# A nanobody against a bacterial cAMP-binding domain

The target is a cAMP-binding domain from Acidobacteriaceae, belonging to CRP or to a regulatory subunit of cAMP-dependent protein kinases. The site combines helices, strands and neighbouring loops.

Target sequence: MQSGAGSLTTFQNTLLSHLPVDSIERLQLVKIELPLKREIEFPGDEIRYLFFLEAGAASMTTTFHDGKQVEVALCGSEAVLGASFLMGTRRSLNRVYMQIAGYGYRTKSAVAADEFKLHGEFHRLILRHNQTQFIQSAQTAGCNARHPIQQRLARWLLLCDDRVQGGPIRLAQESIADMLGSRRTSVSIEAGKLQKSGLISYKRGKILITDRRGLEAAACECYAAVRNDAQRYADDNWDLERPIPRTATRGAKGEPALNRRNCE

Starting nanobody, 120 residues: EVQLLESGGGEVQPGGSLRLSCAASGFTFRILRSSWYRQAPGKQREWVSVIYSDGETYYAESVKGRFTISRDNAKNTLYLQMSSLRAEDTAVYYCAKLVPPRVLYLKEYWGQGTLVTVKP

Predicted complex (target, then binder):
């Protein structure tokens, strides 16, 4: 335990920053560097640790028999890696690795499970995190099936920019094409169009966001959908033990709309 | 409260030089990146240059080699040294600073702009 002058740790990780001191102490956190490409989970491997990112971002991917992979979630300081262990998954189903270098804290999975079983703040925050991650992955699934590559590229770059915290987007050796599940040549063409429009500047291994407002306009609706959901939870507006806010003048669920048209 | 104030604009002959300044006050958060943008009359705002928290700098192709972005962290001031100015550089120049919010999403603060006119 640190002295009084240094006893307070200010966490960048959203979950850790909301935990009581007793929960932090029981988690037995160990600070760890998380360099680019660091493997966090690999399919079939035991989940021995949970990781709480302070900086950087990890890609969760699905890998296919032909060696291709597609990103299903990008996880930054808002996330906990390895949380599926708490949901009953002992061995990883996905690959998880550092897409953007950073650092964080880790705890042993058994230690996290003991804290989770207490049904305190850690339990509540893990469930909230899992729901937010599910929403990102569900939106990504729909987006990948329906939206053109340029819009999906803009979405992905914005998600990265939100997580790089003070630098250009420095990529792992895998290409952006892998993350989008798209052909390399197609992604290069669409990145070129975004660059000609002044929205990004792409250099070997680095991407600069040169017009963020313009890039948001170029992105599909899915970027805003995920952002708005994450913002709501970060504001601590949702708690199962709190009353759901009521809209007194609005057509709440079940209220008939006077001008409804079935075919429109 | 956070404020950005540009200064140093004015009229200059082609080939001339100017140094723009952007004084920052009221920042209680770290700065992730600081940028210069410009907007010519009737045109869309365009990116000019960026300096990141680690000190790396990047430039739009139209100004590379002629403009230099820099900062003085002790004075909370961002600079743009412009040289070999051309008529096409005539624009209102804005500084912008990107900071982390309390939550994941980034926030961008903008100054009010300073006019640079390159007269034939």
């Amino acid at each position: 335990m640190q002295s009084g002058a240094g006893s307070l740790t200010t966490f960048q990780n959203t979950l850790l920053s909301h935990l009581p001191v007793d929960s932090i102490e029981r988690l037995q956190l160990v600070k760890i560097e998380l360099p680019l490409k660091r493997e966090i989970e690999f399919p079939g491997d035991e989940i021995r640790y949970l990781f709480f990112l302070e900086a950087g971002a990890a890609s969760m991917t699905t890998t296919f028999h032909d060696g291709k992979q597609v990103e299903v979630a990008l996880c930054g300081s808002e996330a906990v890696l390895g949380a599926s262990f708490l949901m009953g998954t002992r061995r990883s189903l996905n690959r998880v690795y550092m897409q953007i270098a950073g650092y964080g804290y880790r705890t042993k999975s058994a230690v996290a499970a003991d804290e989770f079983k207490l049904h305190g703040e850690f339990h509540r925050l893990i469930l909230r995190h899992n729901q937010t991650q599910f929403i990102q992955s569900a939106q990504t699934a729909g987006c990948n099936a329906r939206h053109p590559i340029q819009q999906r590229l803009a979405r992905w770059l914005l998600l990265c920019d939100d997580r790089v915290q003070g630098g250009p987007i420095r990529l792992a050796q895998e290409s952006i094409a892998d993350m989008l599940g798209s052909r390399r040549t197609s992604v290069s063409i669409e990145a070129g169009k975004l660059q000609k429009s002044g929205l990004i500047s792409y250099k070997r291994g680095k991407i600069l966001i040169t017009d963020r407002r313009g890039l948001e306009a170029a992105a599909c609706e899915c970027y805003a959908a995920v952002r708005n959901d994450a913002q709501r939870y970060a504001d601590d507006n949702w708690d199962l033990e709190r009353p759901i806010p009521r809209t007194a003048t609005r057509g709440a669920k079940g209220e008939p709309a006077l001008n409804r048209r079935n075919c429109e | 409260e956070v404020q950005l104030l540009e200064s140093g604009g004015g009229e200059v002959q082609p080939g001339g030089s100017l140094r723009l300044s952007c004084a920052a006050s009221g920042f209680t958060f770290r700065i992730l990146r600081s940028s210069w943008y410009r907007q010519a009359p009737g045109k869309q705002r365009e990116w000019v240059s960026v300096i990141y928290s680690d000190g790396e700098t990047y430039y739009a192709e139209s100004v590379k080699g002629r403009f230099t972005i820099s900062r003085d962290n002790a004075k909370n001031t961002l600079y743009l040294q412009m040289s070999s100015l051309r008529a096409e550089d005539t624009a209102v120049y804005y500084c912008a600073k990107l900071v982390p919010p309390r939550v994941l999403y980034l926030k961008e603060y903008w100054g009010q702009g300073t006019l640079v006119t390159v007269k034939p």

All structures and effects on binding here come from prediction, and none from laboratory measurement. Numbering is sequential along each chain and follows no antibody scheme. Each trial mutates the reference, meaning the best design so far, and is compared with it.

## CDR1 and its neighbours around target D161

Problem 1. What follows from changing the binder's L to I at position 32, R to A at position 33 and L to T at position 104?

Solution. Computed binding goes down sharply. In the reference, CDR1's L32 rests against target Q165 and G166, R33 forms a salt bridge with target D161, and CDR3's L104 lies against target E78, D162 and R163. The variant cannot be placed reliably and is dropped. This trial alone cannot divide the blame.

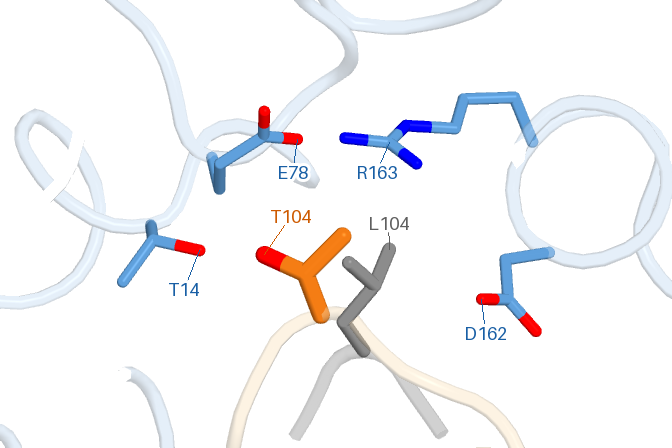
L to T at position 104, with the old side chain gray, the new one orange, and target E78, D162 and R163 blue. Only one of the repeated predictions is pictured each time, with dashes for its possible hydrogen bonds; only those that persist from model to model count as bonds in the text.

Problem 2. What does R to Q at position 33 do alone?

Solution. The variant scores far below the reference, with no dependable binding geometry. Glutamine can donate hydrogen bonds, but lacks the positive charge that paired with target D161.

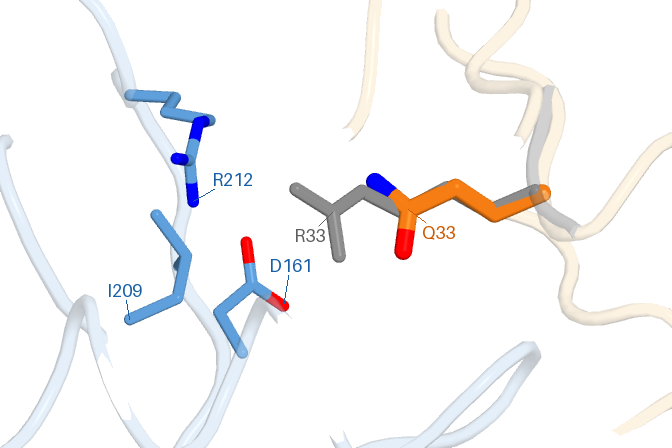
R to Q at position 33, overlaid on the reference pose near target D161, I209 and R212.

Problem 3. How does R to Y at position 33 fare?

Solution. It is predicted to diminish binding greatly, again leaving the binder's placement uncertain. Aromatic bulk apparently cannot replace the salt bridge to target D161, so R33 stays.

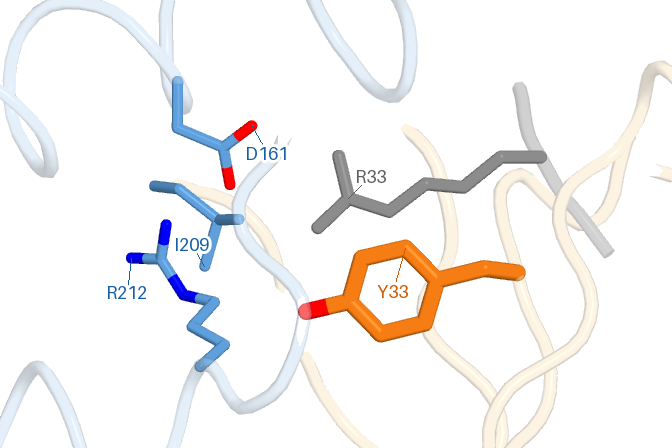
R to Y at position 33, near target D161, I209 and R212.

## CDR2 and CDR3 on either side of the target's G166 loop

Problem 4. What happens with L to Y at position 32, Y to T at position 52 and L to R at position 106?

Solution. Computed binding goes down, and the reference stands. Binder Y32 keeps leucine's contacts and adds a hydrogen bond to target Q165. Where L106 lay against target D161 and D162, arginine still touches D162 and hydrogen-bonds to the target backbone at D161 and V164. Binder T52 retains target L208 but loses G167 and P168. New hydrogen bonds do not guarantee a gain, though no single mutation can be blamed.

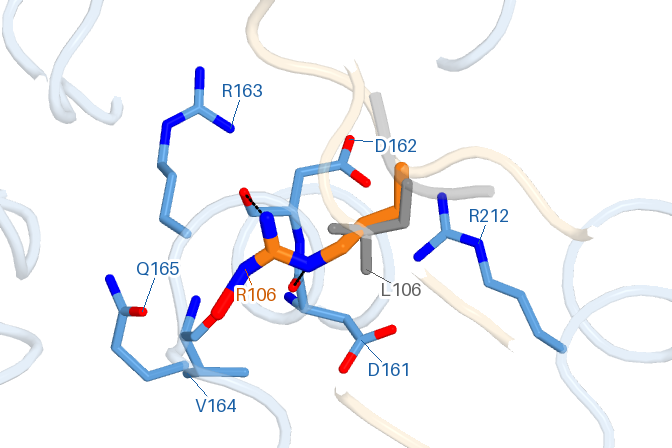
L to R at position 106, beside target D161 through Q165 and R212.

Problem 5. What is the effect of E to Y at position 56?

Solution. The variant scores about level with the reference and is not kept. Salt bridges to target R170 and K206 give way to contact with K203. The binder shifts, and its framework Y37 gains hydrogen bonds to target D211 and the R213 backbone, which may compensate.

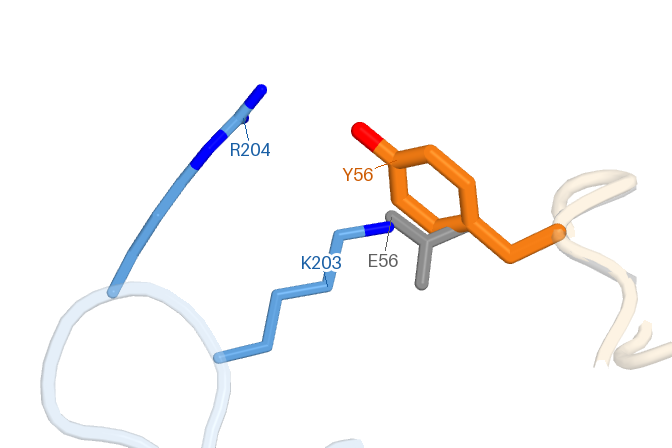
E to Y at position 56, near target K203 and R204, with the old binder overlaid on the new pose.

Problem 6. What about Y to S at position 52?

Solution. Computed binding is about unchanged, and Y52 stays. Serine gives up the ring's contacts with target G167, P168 and L208. Meanwhile, binder R33 gains hydrogen bonds to the target backbone at G166 and I209, possibly offsetting the loss.

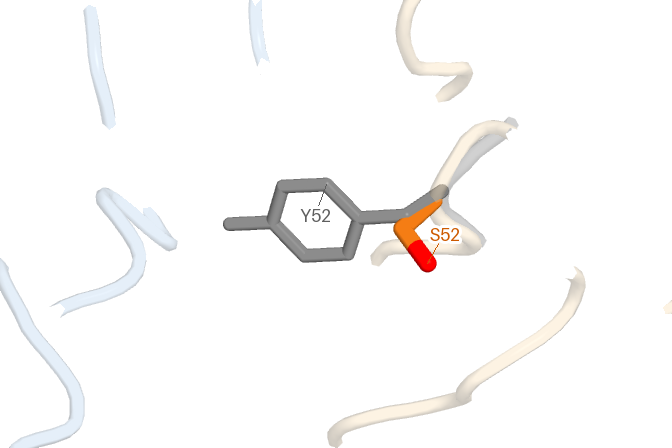
Y to S at position 52, with the old binder overlaid on the new pose.

Problem 7. How do Y to K at position 52, S to R at position 53 and Y to F at position 105 fare together?

Solution. They are predicted to diminish binding and are discarded. In a shifted pose, binder K52 touches only target L208, and R53 loses serine's hydrogen bond to the target's G166 backbone. Binder F105 adds target L159 and V226 to tyrosine's contacts. The CDR2 losses may outweigh that hydrophobic gain, but the effects are not separated.

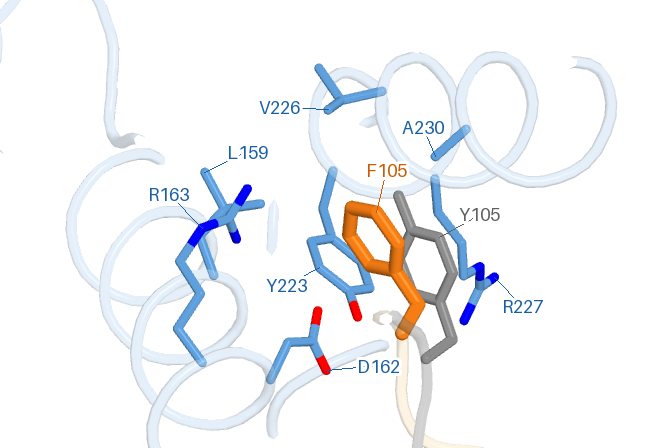
Y to F at position 105, among target L159, D162, Y223, V226, R227 and A230.

Problem 8. What does D to S at position 54 do?

Solution. Computed binding goes up, making this the new reference. Aspartate only grazed target G166, whereas serine hydrogen-bonds to its backbone, including through its own main chain. A small, neutral residue probably approaches this exposed backbone more easily than a carboxylate. As the pose shifts, binder Y105 trades target D162 for Q231, and binder L106 reaches target R212.

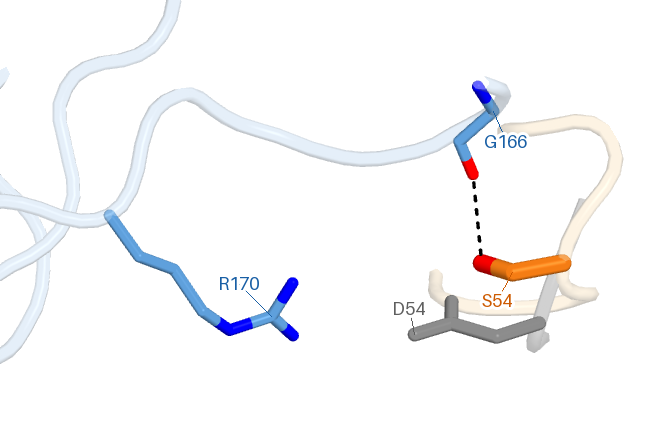
D to S at position 54, near target G166 and R170.

## CDR1 facing target D161 and Q165

Problem 9. With S54 in place, what follows from R to W at position 33?

Solution. The variant scores far below the reference and has no trustworthy pose. Like alanine, glutamine and tyrosine, tryptophan cannot form a salt bridge with target D161, suggesting that this position needs arginine's charge and reach.

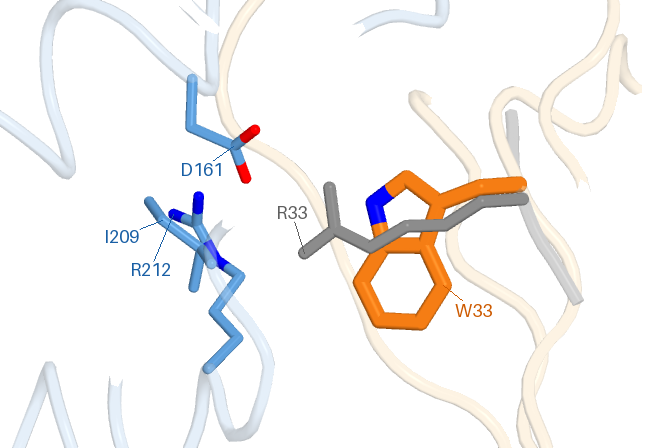
R to W at position 33, near target D161, I209 and R212.

Problem 10. How does R to N at position 30 compare?

Solution. Computed binding holds roughly steady, and R30 stays. In this reference, arginine only brushes target Q165. Asparagine makes no lasting contact, so there was probably little to lose.

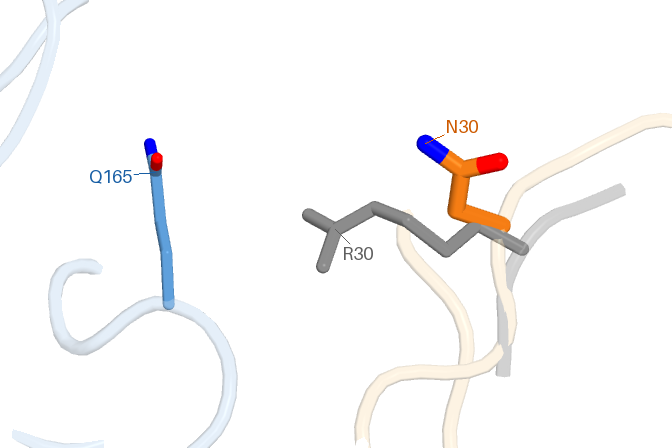
R to N at position 30, beside target Q165.

## The target's Q231 helix and L208 strand

Problem 11. What is the effect of V to P at position 103?

Solution. It is predicted to boost binding and joins the reference. Valine had no stable contact and proline only skims target Q231, so contacts do not explain the gain. Proline's restricted backbone might hold CDR3 in a suitable shape.

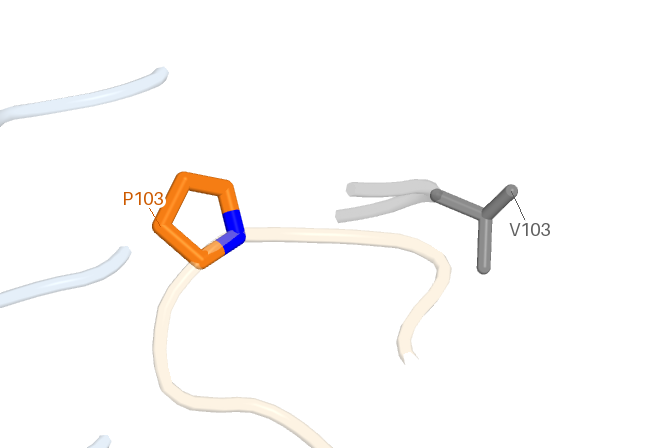
V to P at position 103, with the old binder overlaid on the new pose.

Problem 12. What happens with Y to F at position 59?

Solution. The variant scores about the same and is not adopted. Either ring only grazes target K203, so the hydroxyl seems unimportant. A new contact between binder R102 and target Q231 brings no clear benefit.

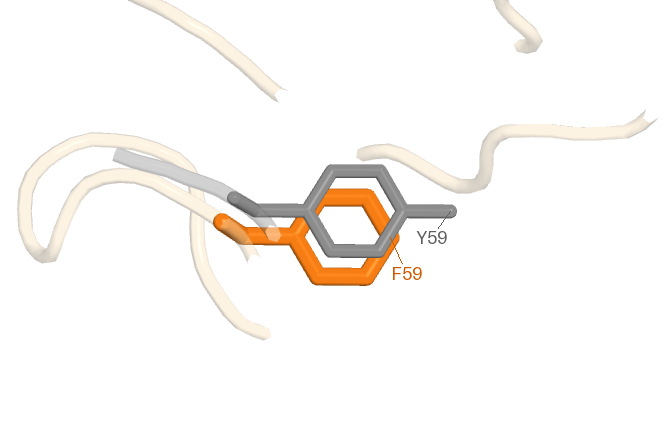
Y to F at position 59 of the binder.

Problem 13. How does E to W at position 56 fare?

Solution. Computed binding goes down, so E56 remains. Tryptophan exchanges the salt bridge to target R170 for contact with P168 and L208. The binder shifts, separating its Y37 from target T210 and its W47 from target L208. Since tyrosine was tolerated here in an earlier reference, this framework disturbance may matter more than the lost charge.

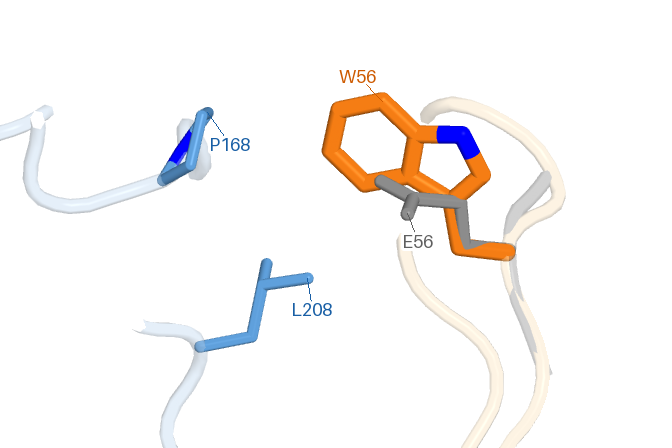
E to W at position 56, near target P168 and L208, with the old binder overlaid on the new pose.

Problem 14. What does Y to Q at position 52 do?

Solution. It scores below the reference and is set aside. Glutamine hydrogen-bonds to the target's I209 backbone but abandons the ring's contacts with G166, G167, P168 and L208. Again the pose shifts, and binder Y37 and W47 lose target T210 and L208 respectively. Serine was tolerated earlier, so the rearrangement may explain more than the missing ring does.

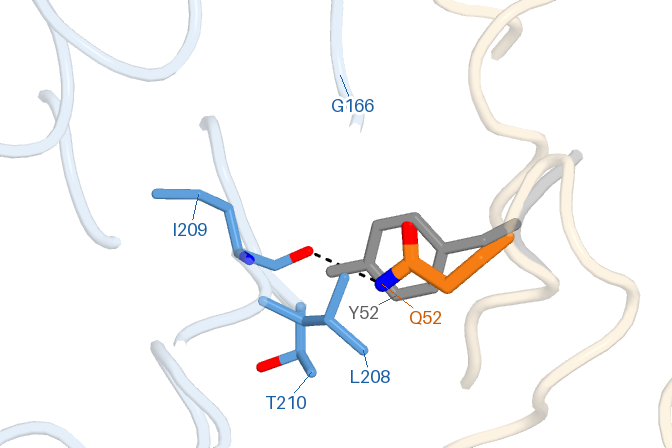
Y to Q at position 52, near target G166, L208, I209 and T210, with the old binder overlaid on the new pose.

Problem 15. What follows from F to Y at position 29, P to I at position 101 and Y to L at position 105?

Solution. The combination scores above the reference and is kept. Binder positions 29 and 101 make no persistent target contact before or after. Binder L105 keeps target Q231 and adds R227, while binder R102 and the P103 backbone gain hydrogen bonds to target Q231. Although binder L106 loses target D161, CDR3 may sit better against the Q231 helix. No mutation can be credited individually.

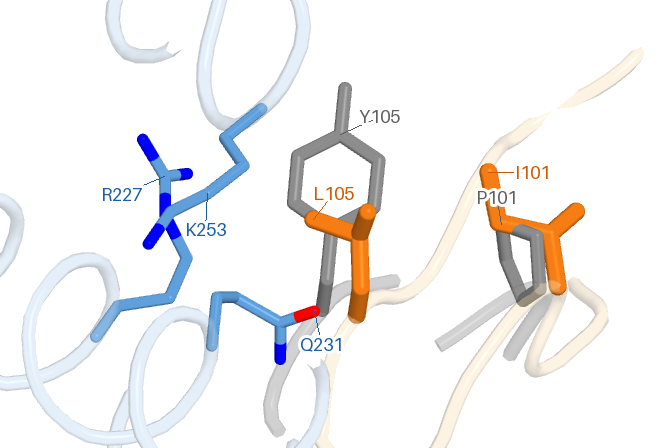
Y to L at position 105 and P to I at position 101, with target R227, Q231 and K253.

## The whole interface

The best design carries Y29, S54, I101, P103 and L105. It scores far above the start, with a confidently predicted interface.

Its sequence: EVQLLESGGGEVQPGGSLRLSCAASGFTYRILRSSWYRQAPGKQREWVSVIYSSGETYYAESVKGRFTISRDNAKNTLYLQMSSLRAEDTAVYYCAKLVPIRPLLLKEYWGQGTLVTVKP

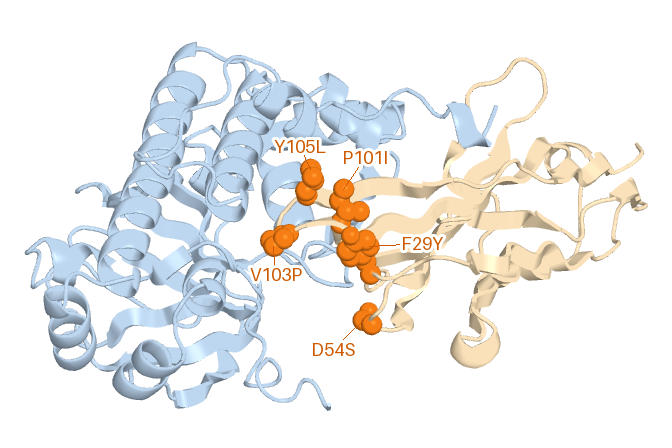
The final complex, with the target pale blue, the binder pale orange and the mutated side chains as orange spheres.

Above all, the predictions favor arginine at binder position 33, paired with target D161. At the target's G166 loop they favor small hydrogen-bonding residues, S53 and S54. Binder Y52 covers that loop and E56 pairs with target R170, although serine and tyrosine, respectively, are tolerated in the starting design.

Along the target helices, the favored CDR3 has proline at 103, leucines at 104 through 106 for packing, and R102 bonding to target Q231 and D235. The predictions argue against neutral replacements for R33, and against CDR2 mutations such as Q52 or W56 that appear to pull framework Y37 and W47 away from target T210 and L208.